Student: How does a nanobody grip a surface where charged carboxylates lie among aromatic and aliphatic side chains? My target is a SprT-like domain-containing protein.

Target sequence: MRTEKTVDDLCRKWQTLLRLRDWDIHVELFSAREFSEEDRQGEVFYDISTGQAIIHLLDVDAKLDTPFPYDLEKVLVHELLHLHFAIFEPEKEDSLRHDLWERTVEKMAQVMLRLHRQDNTEDGGR

Starting nanobody: QVQLQESGGGSVQAGGSLKLSCAASGRLTAGTVLGWFRQAPGQDREFVATILSRRFPIYADSVKGRFTISRDNAKNTGYLQMNSLKPEDTAVYYCAAREATGRGLFGEYDYWGQGTQVTVSS

Tutor: Burying a carboxylate costs it water, so it needs a polar partner, while greasy patches need a matching shape. Every structure and outcome here is computed, and none is measured. Numbering runs sequentially along each chain, with no antibody scheme. Each candidate is compared with the template, the best design so far.

Student: Take R55G+R103H. Binder Arg55 in CDR2 forms salt bridges with target Glu4 and Asp8, and Arg103 in CDR3 with target Glu79, Glu89 and Glu102. If built, would this beat the template?

Tutor: Probably not; it is predicted to fall far short, with no reliable pose. Glycine and mostly neutral histidine presumably leave both acidic clusters unanswered, though their effects cannot be separated.

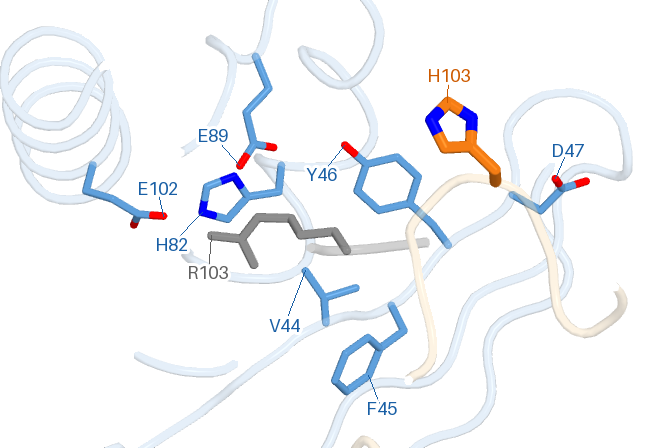
R103H laid onto the template's pose near target His82, Glu89 and Glu102, with the old side chain gray, the new orange and target residues blue. Dashes in these pictures mark polar contacts in a single prediction; only those that persist from model to model count as bonds in the text.

Student: In R54H+F56N+L105W, binder Arg54 pairs with target Glu34, Phe56 touches target His26 and Ile54, and Leu105 lies along the target's Phe45 to Asp47. Would it hold more firmly?

Tutor: No, far less firmly, the model suggests, and it cannot place the binder. Lost charge, lost ring packing or crowding by tryptophan could each contribute.

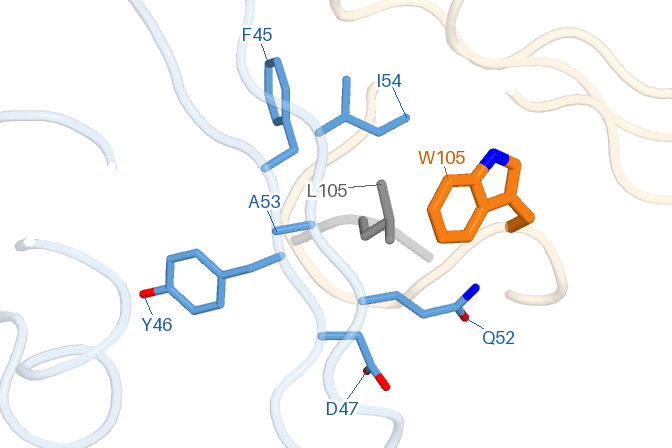
L105W laid onto the template's pose beside target Phe45, Tyr46 and Ile54.

Student: R27K+R54W+R103K changes both arginines at 54 and 103, plus CDR1's Arg27, which hydrogen-bonds to target Arg33's backbone. Gain or loss?

Tutor: Seemingly a large loss in predicted binding, without a dependable complex. Lysine keeps charge but offers different hydrogen-bond geometry, and tryptophan cannot form a salt bridge. Blame cannot be assigned to one substitution.

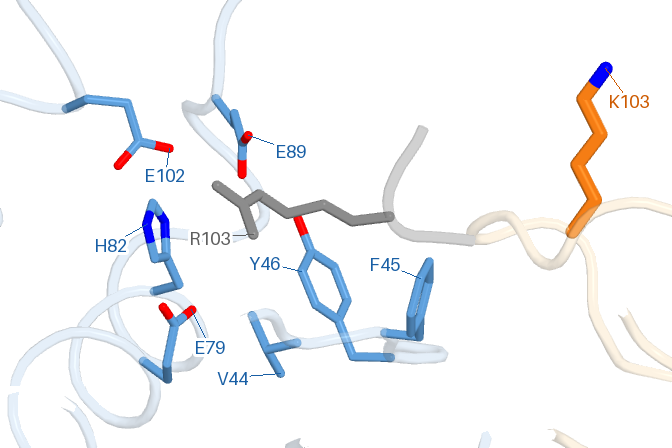
R103K laid onto the template's pose near target Glu79, Glu89 and Glu102.

Student: R55E comes alone. Besides its salt bridges, binder Arg55 bonds to target Val27's backbone and rests on Glu28. Harmful or helpful?

Tutor: Very harmful, apparently; no convincing pose is predicted. A carboxylate facing target Glu4 and Asp8 probably turns attraction into repulsion.

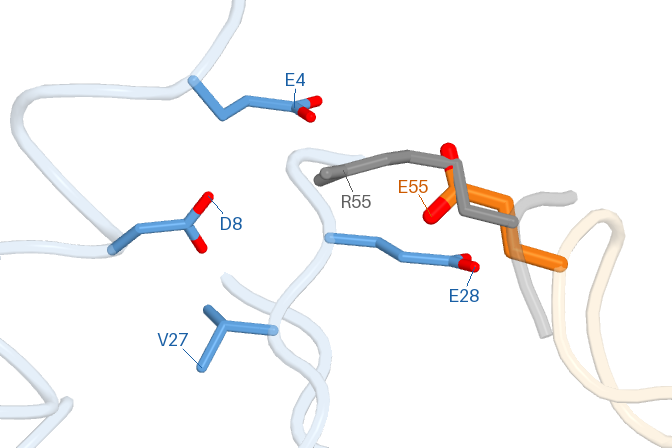
R55E with target Glu4, Asp8, Val27 and Glu28.

Student: Would R27W+R54T outdo the template? Binder Arg27 holds target Arg33's backbone, while Arg54 lies against target Phe30 and reaches Glu34.

Tutor: Probably not; it is predicted to be much weaker, with its placement unresolved. Threonine is short and uncharged, so may leave Glu34 wanting, but the tryptophan could also matter.

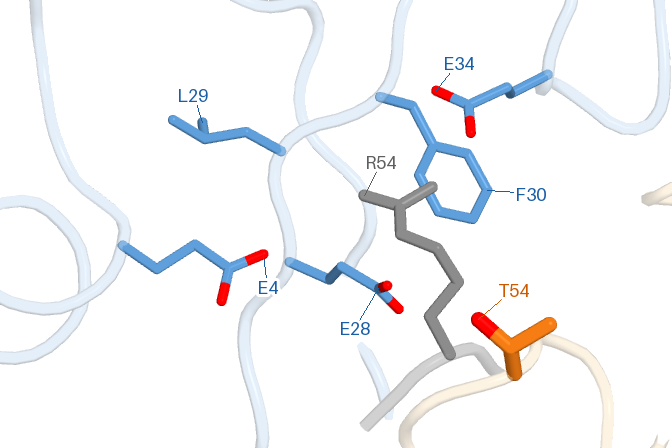
R54T with target Leu29, Phe30 and Glu34.

Student: R54L+G102L replaces that same Arg54, and binder Gly102, which grazes target Phe45. Would the grip tighten?

Tutor: No, it is expected to loosen greatly, and no trustworthy pose emerges. Leucine at 54 cannot pair with target Glu34, and at 102 it may strain the loop.

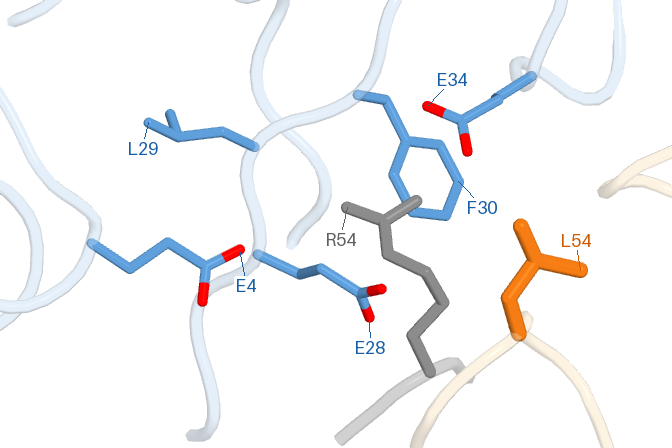
R54L with target Glu28, Phe30 and Glu34.

Student: In F56Y+A100G+F106L, binder Phe56 touches target His26 and Ile54, Ala100 touches target Phe45, and Phe106 touches target Asp47. A gain or a loss?

Tutor: Seemingly a heavy loss, with no settled predicted complex. Two substitutions shrink CDR3 side chains, perhaps thinning the packing, so the tyrosine cannot be judged separately.

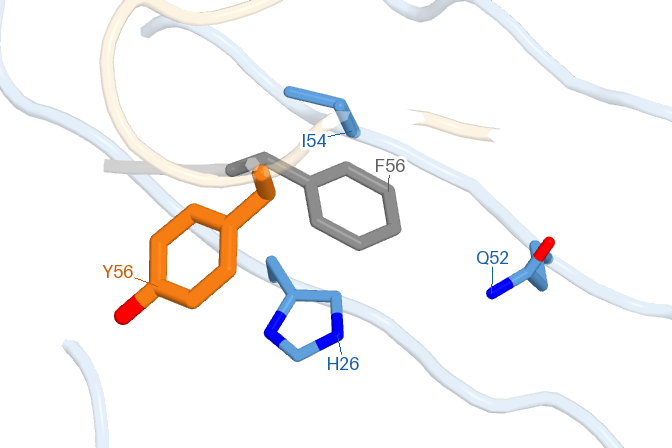
F56Y with target His26, Gln52 and Ile54.

Student: And F56W alone, at that contact with target His26 and Ile54: harmful or helpful?

Tutor: Helpful, by prediction, and it becomes the template. Binder Trp56 keeps both contacts and adds target Gln52, so the broader ring probably covers this strand surface better. In CDR3, the backbone bond to target Tyr46 passes from Arg103 to Gly102.

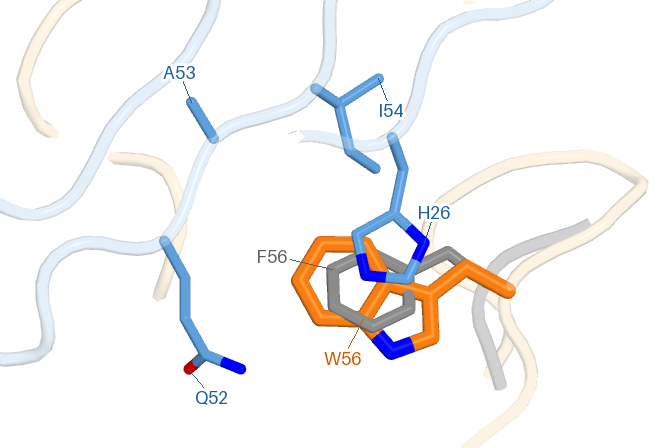
F56W with target His26, Gln52 and Ile54.

Student: Consider T29I+G102R+R103S. Binder Thr29 touches target Phe35 and Ser36, Gly102 holds that backbone bond, and Arg103 meets target Tyr46 and Glu89's backbone. Would it beat the template?

Tutor: Probably not; it is predicted to fall short. Binder Arg102 forms salt bridges with target Glu89 and Glu102, and Ser103 still touches Tyr46. However, Ile29 finds no lasting contact and binder Arg27 loses its hydrogen bonds, so CDR1's losses may outweigh CDR3's gains.

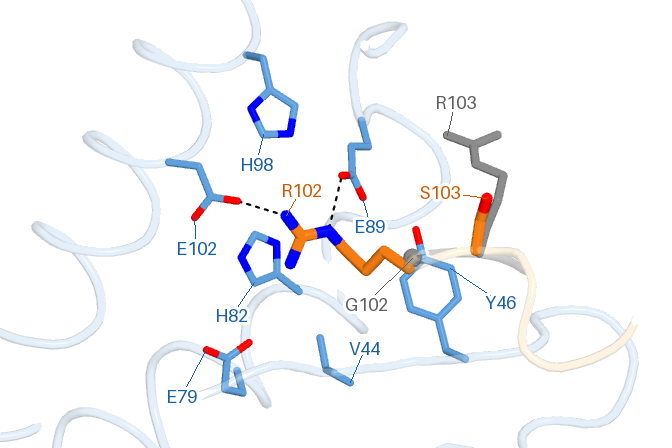
G102R+R103S with target Tyr46, His82, Glu89 and Glu102.

Student: With L52R+G104Y, would it hold more firmly? Binder Leu52 rests on target Ile54, and Gly104 skims target Tyr46.

Tutor: No, less firmly, as modelled. Binder Arg52 touches target Phe45, Ile54 and His56, while Tyr104 hardly engages. Binder Trp56 loses target Gln52 and Ile54, suggesting that a long, charged neighbour disturbs its seating.

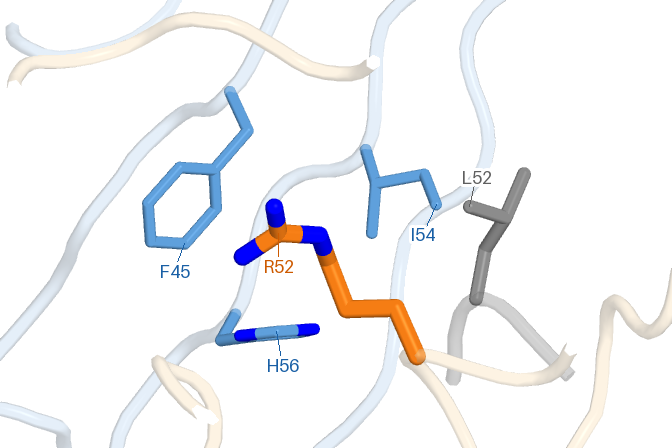
L52R with target Phe45, Ile54 and His56.

Student: L52I+A100L changes binder Leu52, on target Ile54, and Ala100, on target Phe45. Gain or loss?

Tutor: Seemingly a gain in predicted binding, and both carry forward. Each keeps its partner, although binder Thr29 loses its contacts. Leucine may cover Phe45 more fully, or isoleucine may fit better; the credit belongs to the pair.

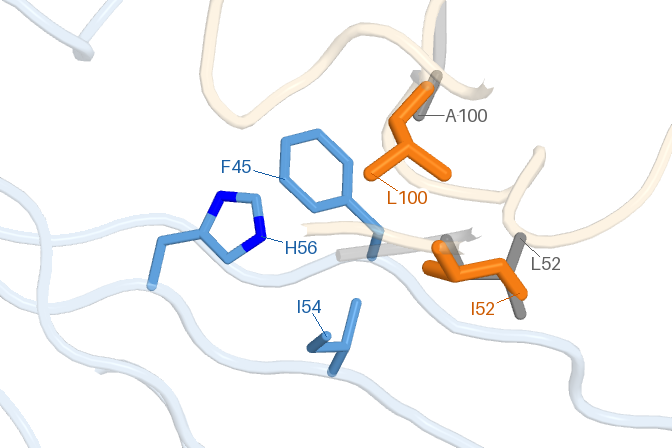
L52I+A100L with target Phe45, Ile54 and His56.

Student: Is W56H+G102I+F106Y harmful or helpful? Binder Trp56 covers target His26, Gln52 and Ile54, Gly102 bonds to Tyr46's backbone, and Phe106 touches target Asp47 and Gln52.

Tutor: Severely harmful, apparently, with no credible predicted pose. Histidine offers less ring surface and branched isoleucine restricts the backbone, but no substitution is isolated.

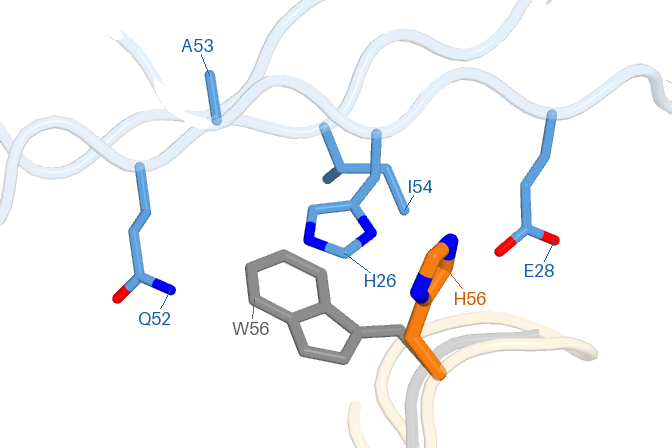
W56H laid onto the template's pose beside target His26, Gln52 and Ile54.

Student: Binder Gly31 in CDR1 only brushes target His56. Would G31S beat the template?

Tutor: Probably not; they are predicted to be even, so the template stays. Binder Ser31 touches target Phe45, evidently to little effect.

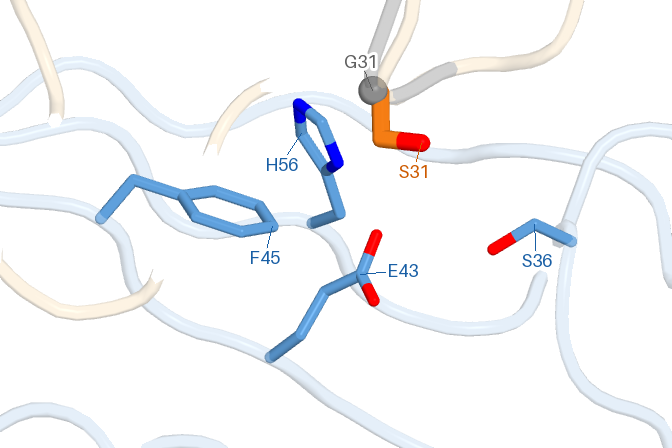
G31S with target Glu43, Phe45 and His56.

Student: G31S+S53G+G104Q repeats it, also changing binder Ser53, which touches target Phe30 and hydrogen-bonds to His56, and Gly104, which skims target Tyr46. A firmer hold?

Tutor: Yes, firmer by prediction, making this the template. Binder Ser31 now hydrogen-bonds to target Glu43, and Arg103 takes back the backbone bond to Tyr46. Gly53 and Gln104 make only glancing contact. Since G31S alone is neutral, one or both may help by letting the loops resettle.

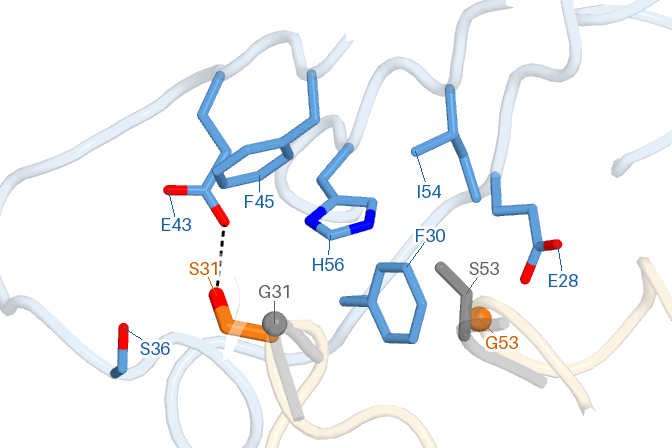
G31S+S53G with target Phe30, Glu43 and His56.

Student: What of G53A+R54K, gain or loss? Binder Gly53 grazes target Glu28, Phe30 and Ile54, and Arg54 pairs with target Glu34.

Tutor: Seemingly neither; a predicted wash, so neither is kept. Binder Ala53 rests on target Glu28 and Phe30, while Ser31 loses Glu43. Lys54 reproduces arginine's contacts, suggesting that a long cation is what counts there.

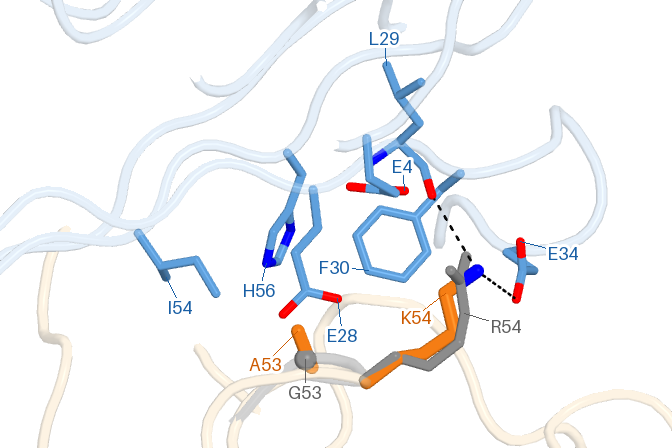
G53A+R54K with target Glu28, Phe30 and Glu34.

Student: Is L100I, where binder Leu100 meets target Phe45, harmful or helpful?

Tutor: Neither, apparently, in the prediction, and leucine stays. Isoleucine also touches Phe45, so the patch probably accepts either branching pattern.

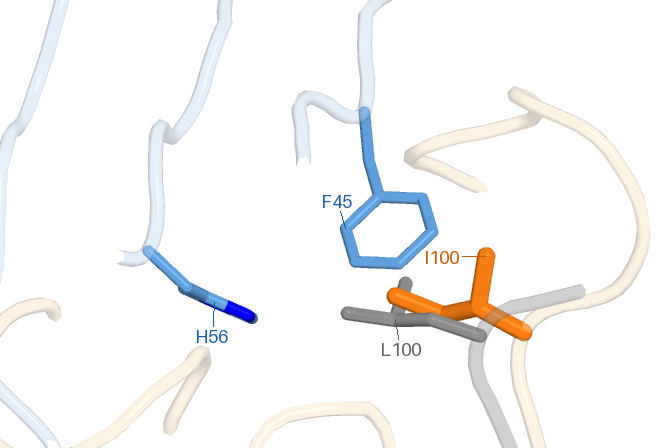
L100I with target Phe45 and His56.

Student: Binder Leu105 contacts target Phe45, Tyr46, Asp47, Gln52 and Ile54, with a backbone bond to Tyr46. Would L105R beat the template?

Tutor: Probably not; it is predicted to fall far below, with no reliable docking. Despite nearby Asp47, this spot seems to need a compact hydrophobic group, and burying a charge is costly.

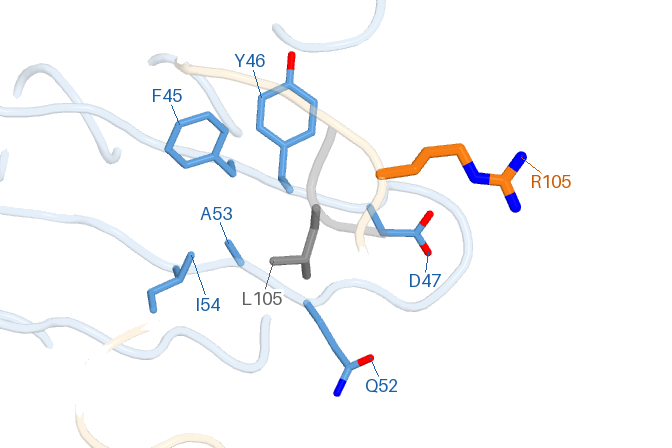
L105R laid onto the template's pose near target Phe45, Asp47 and Ile54.

Student: Would R103Y hold more firmly? Binder Arg103 now forms salt bridges with target Glu89 and Glu102 and hydrogen-bonds to His82.

Tutor: No, about as firmly, by prediction, so arginine stays. Binder Tyr103 keeps the Tyr46 backbone bond, touches target Val44, His82, Glu89 and Trp101, and hydrogen-bonds to His98 and Glu102. Ring packing and a hydroxyl apparently compensate for the charge.

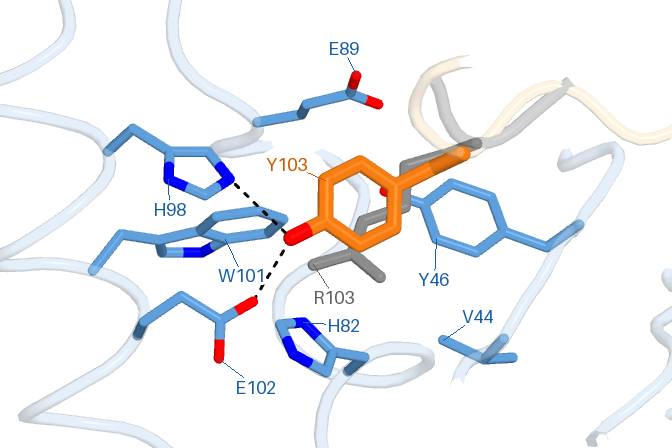
R103Y with target His82, His98, Trp101 and Glu102.

Student: Which design is best overall?

Tutor: The template carrying G31S+L52I+S53G+F56W+A100L+G104Q, which is predicted to bind far better than the start, with a confidently modelled interface.

Final sequence: QVQLQESGGGSVQAGGSLKLSCAASGRLTASTVLGWFRQAPGQDREFVATIIGRRWPIYADSVKGRFTISRDNAKNTGYLQMNSLKPEDTAVYYCAARELTGRQLFGEYDYWGQGTQVTVSS

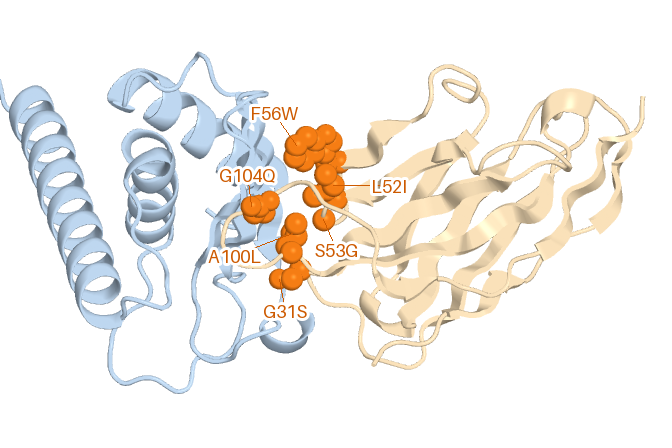
The final complex, with the target pale blue, the binder pale orange and side chains differing from the start as orange spheres.

Student: So what does this target want?

Tutor: The predictions favor long cations in CDR2: arginine at binder position 55 for target Glu4 and Asp8, and arginine or lysine at 54 for Glu34. At 103, arginine or tyrosine supplies reach and hydrogen bonding toward target Glu102.

Over the target's strands they favor hydrophobic cover: tryptophan at binder position 56, leucine at 105, and branched aliphatic side chains at 52 and 100. The best design also has small residues at 31 and 53, and backbone bonds to target Glu28, Glu34 and Tyr46.

They argue most clearly against an acid at binder position 55 or arginine at 105. Arginine at 52, uncharged residues at 54 and bulk at 102 also look unfavorable, though these appear only alongside other substitutions.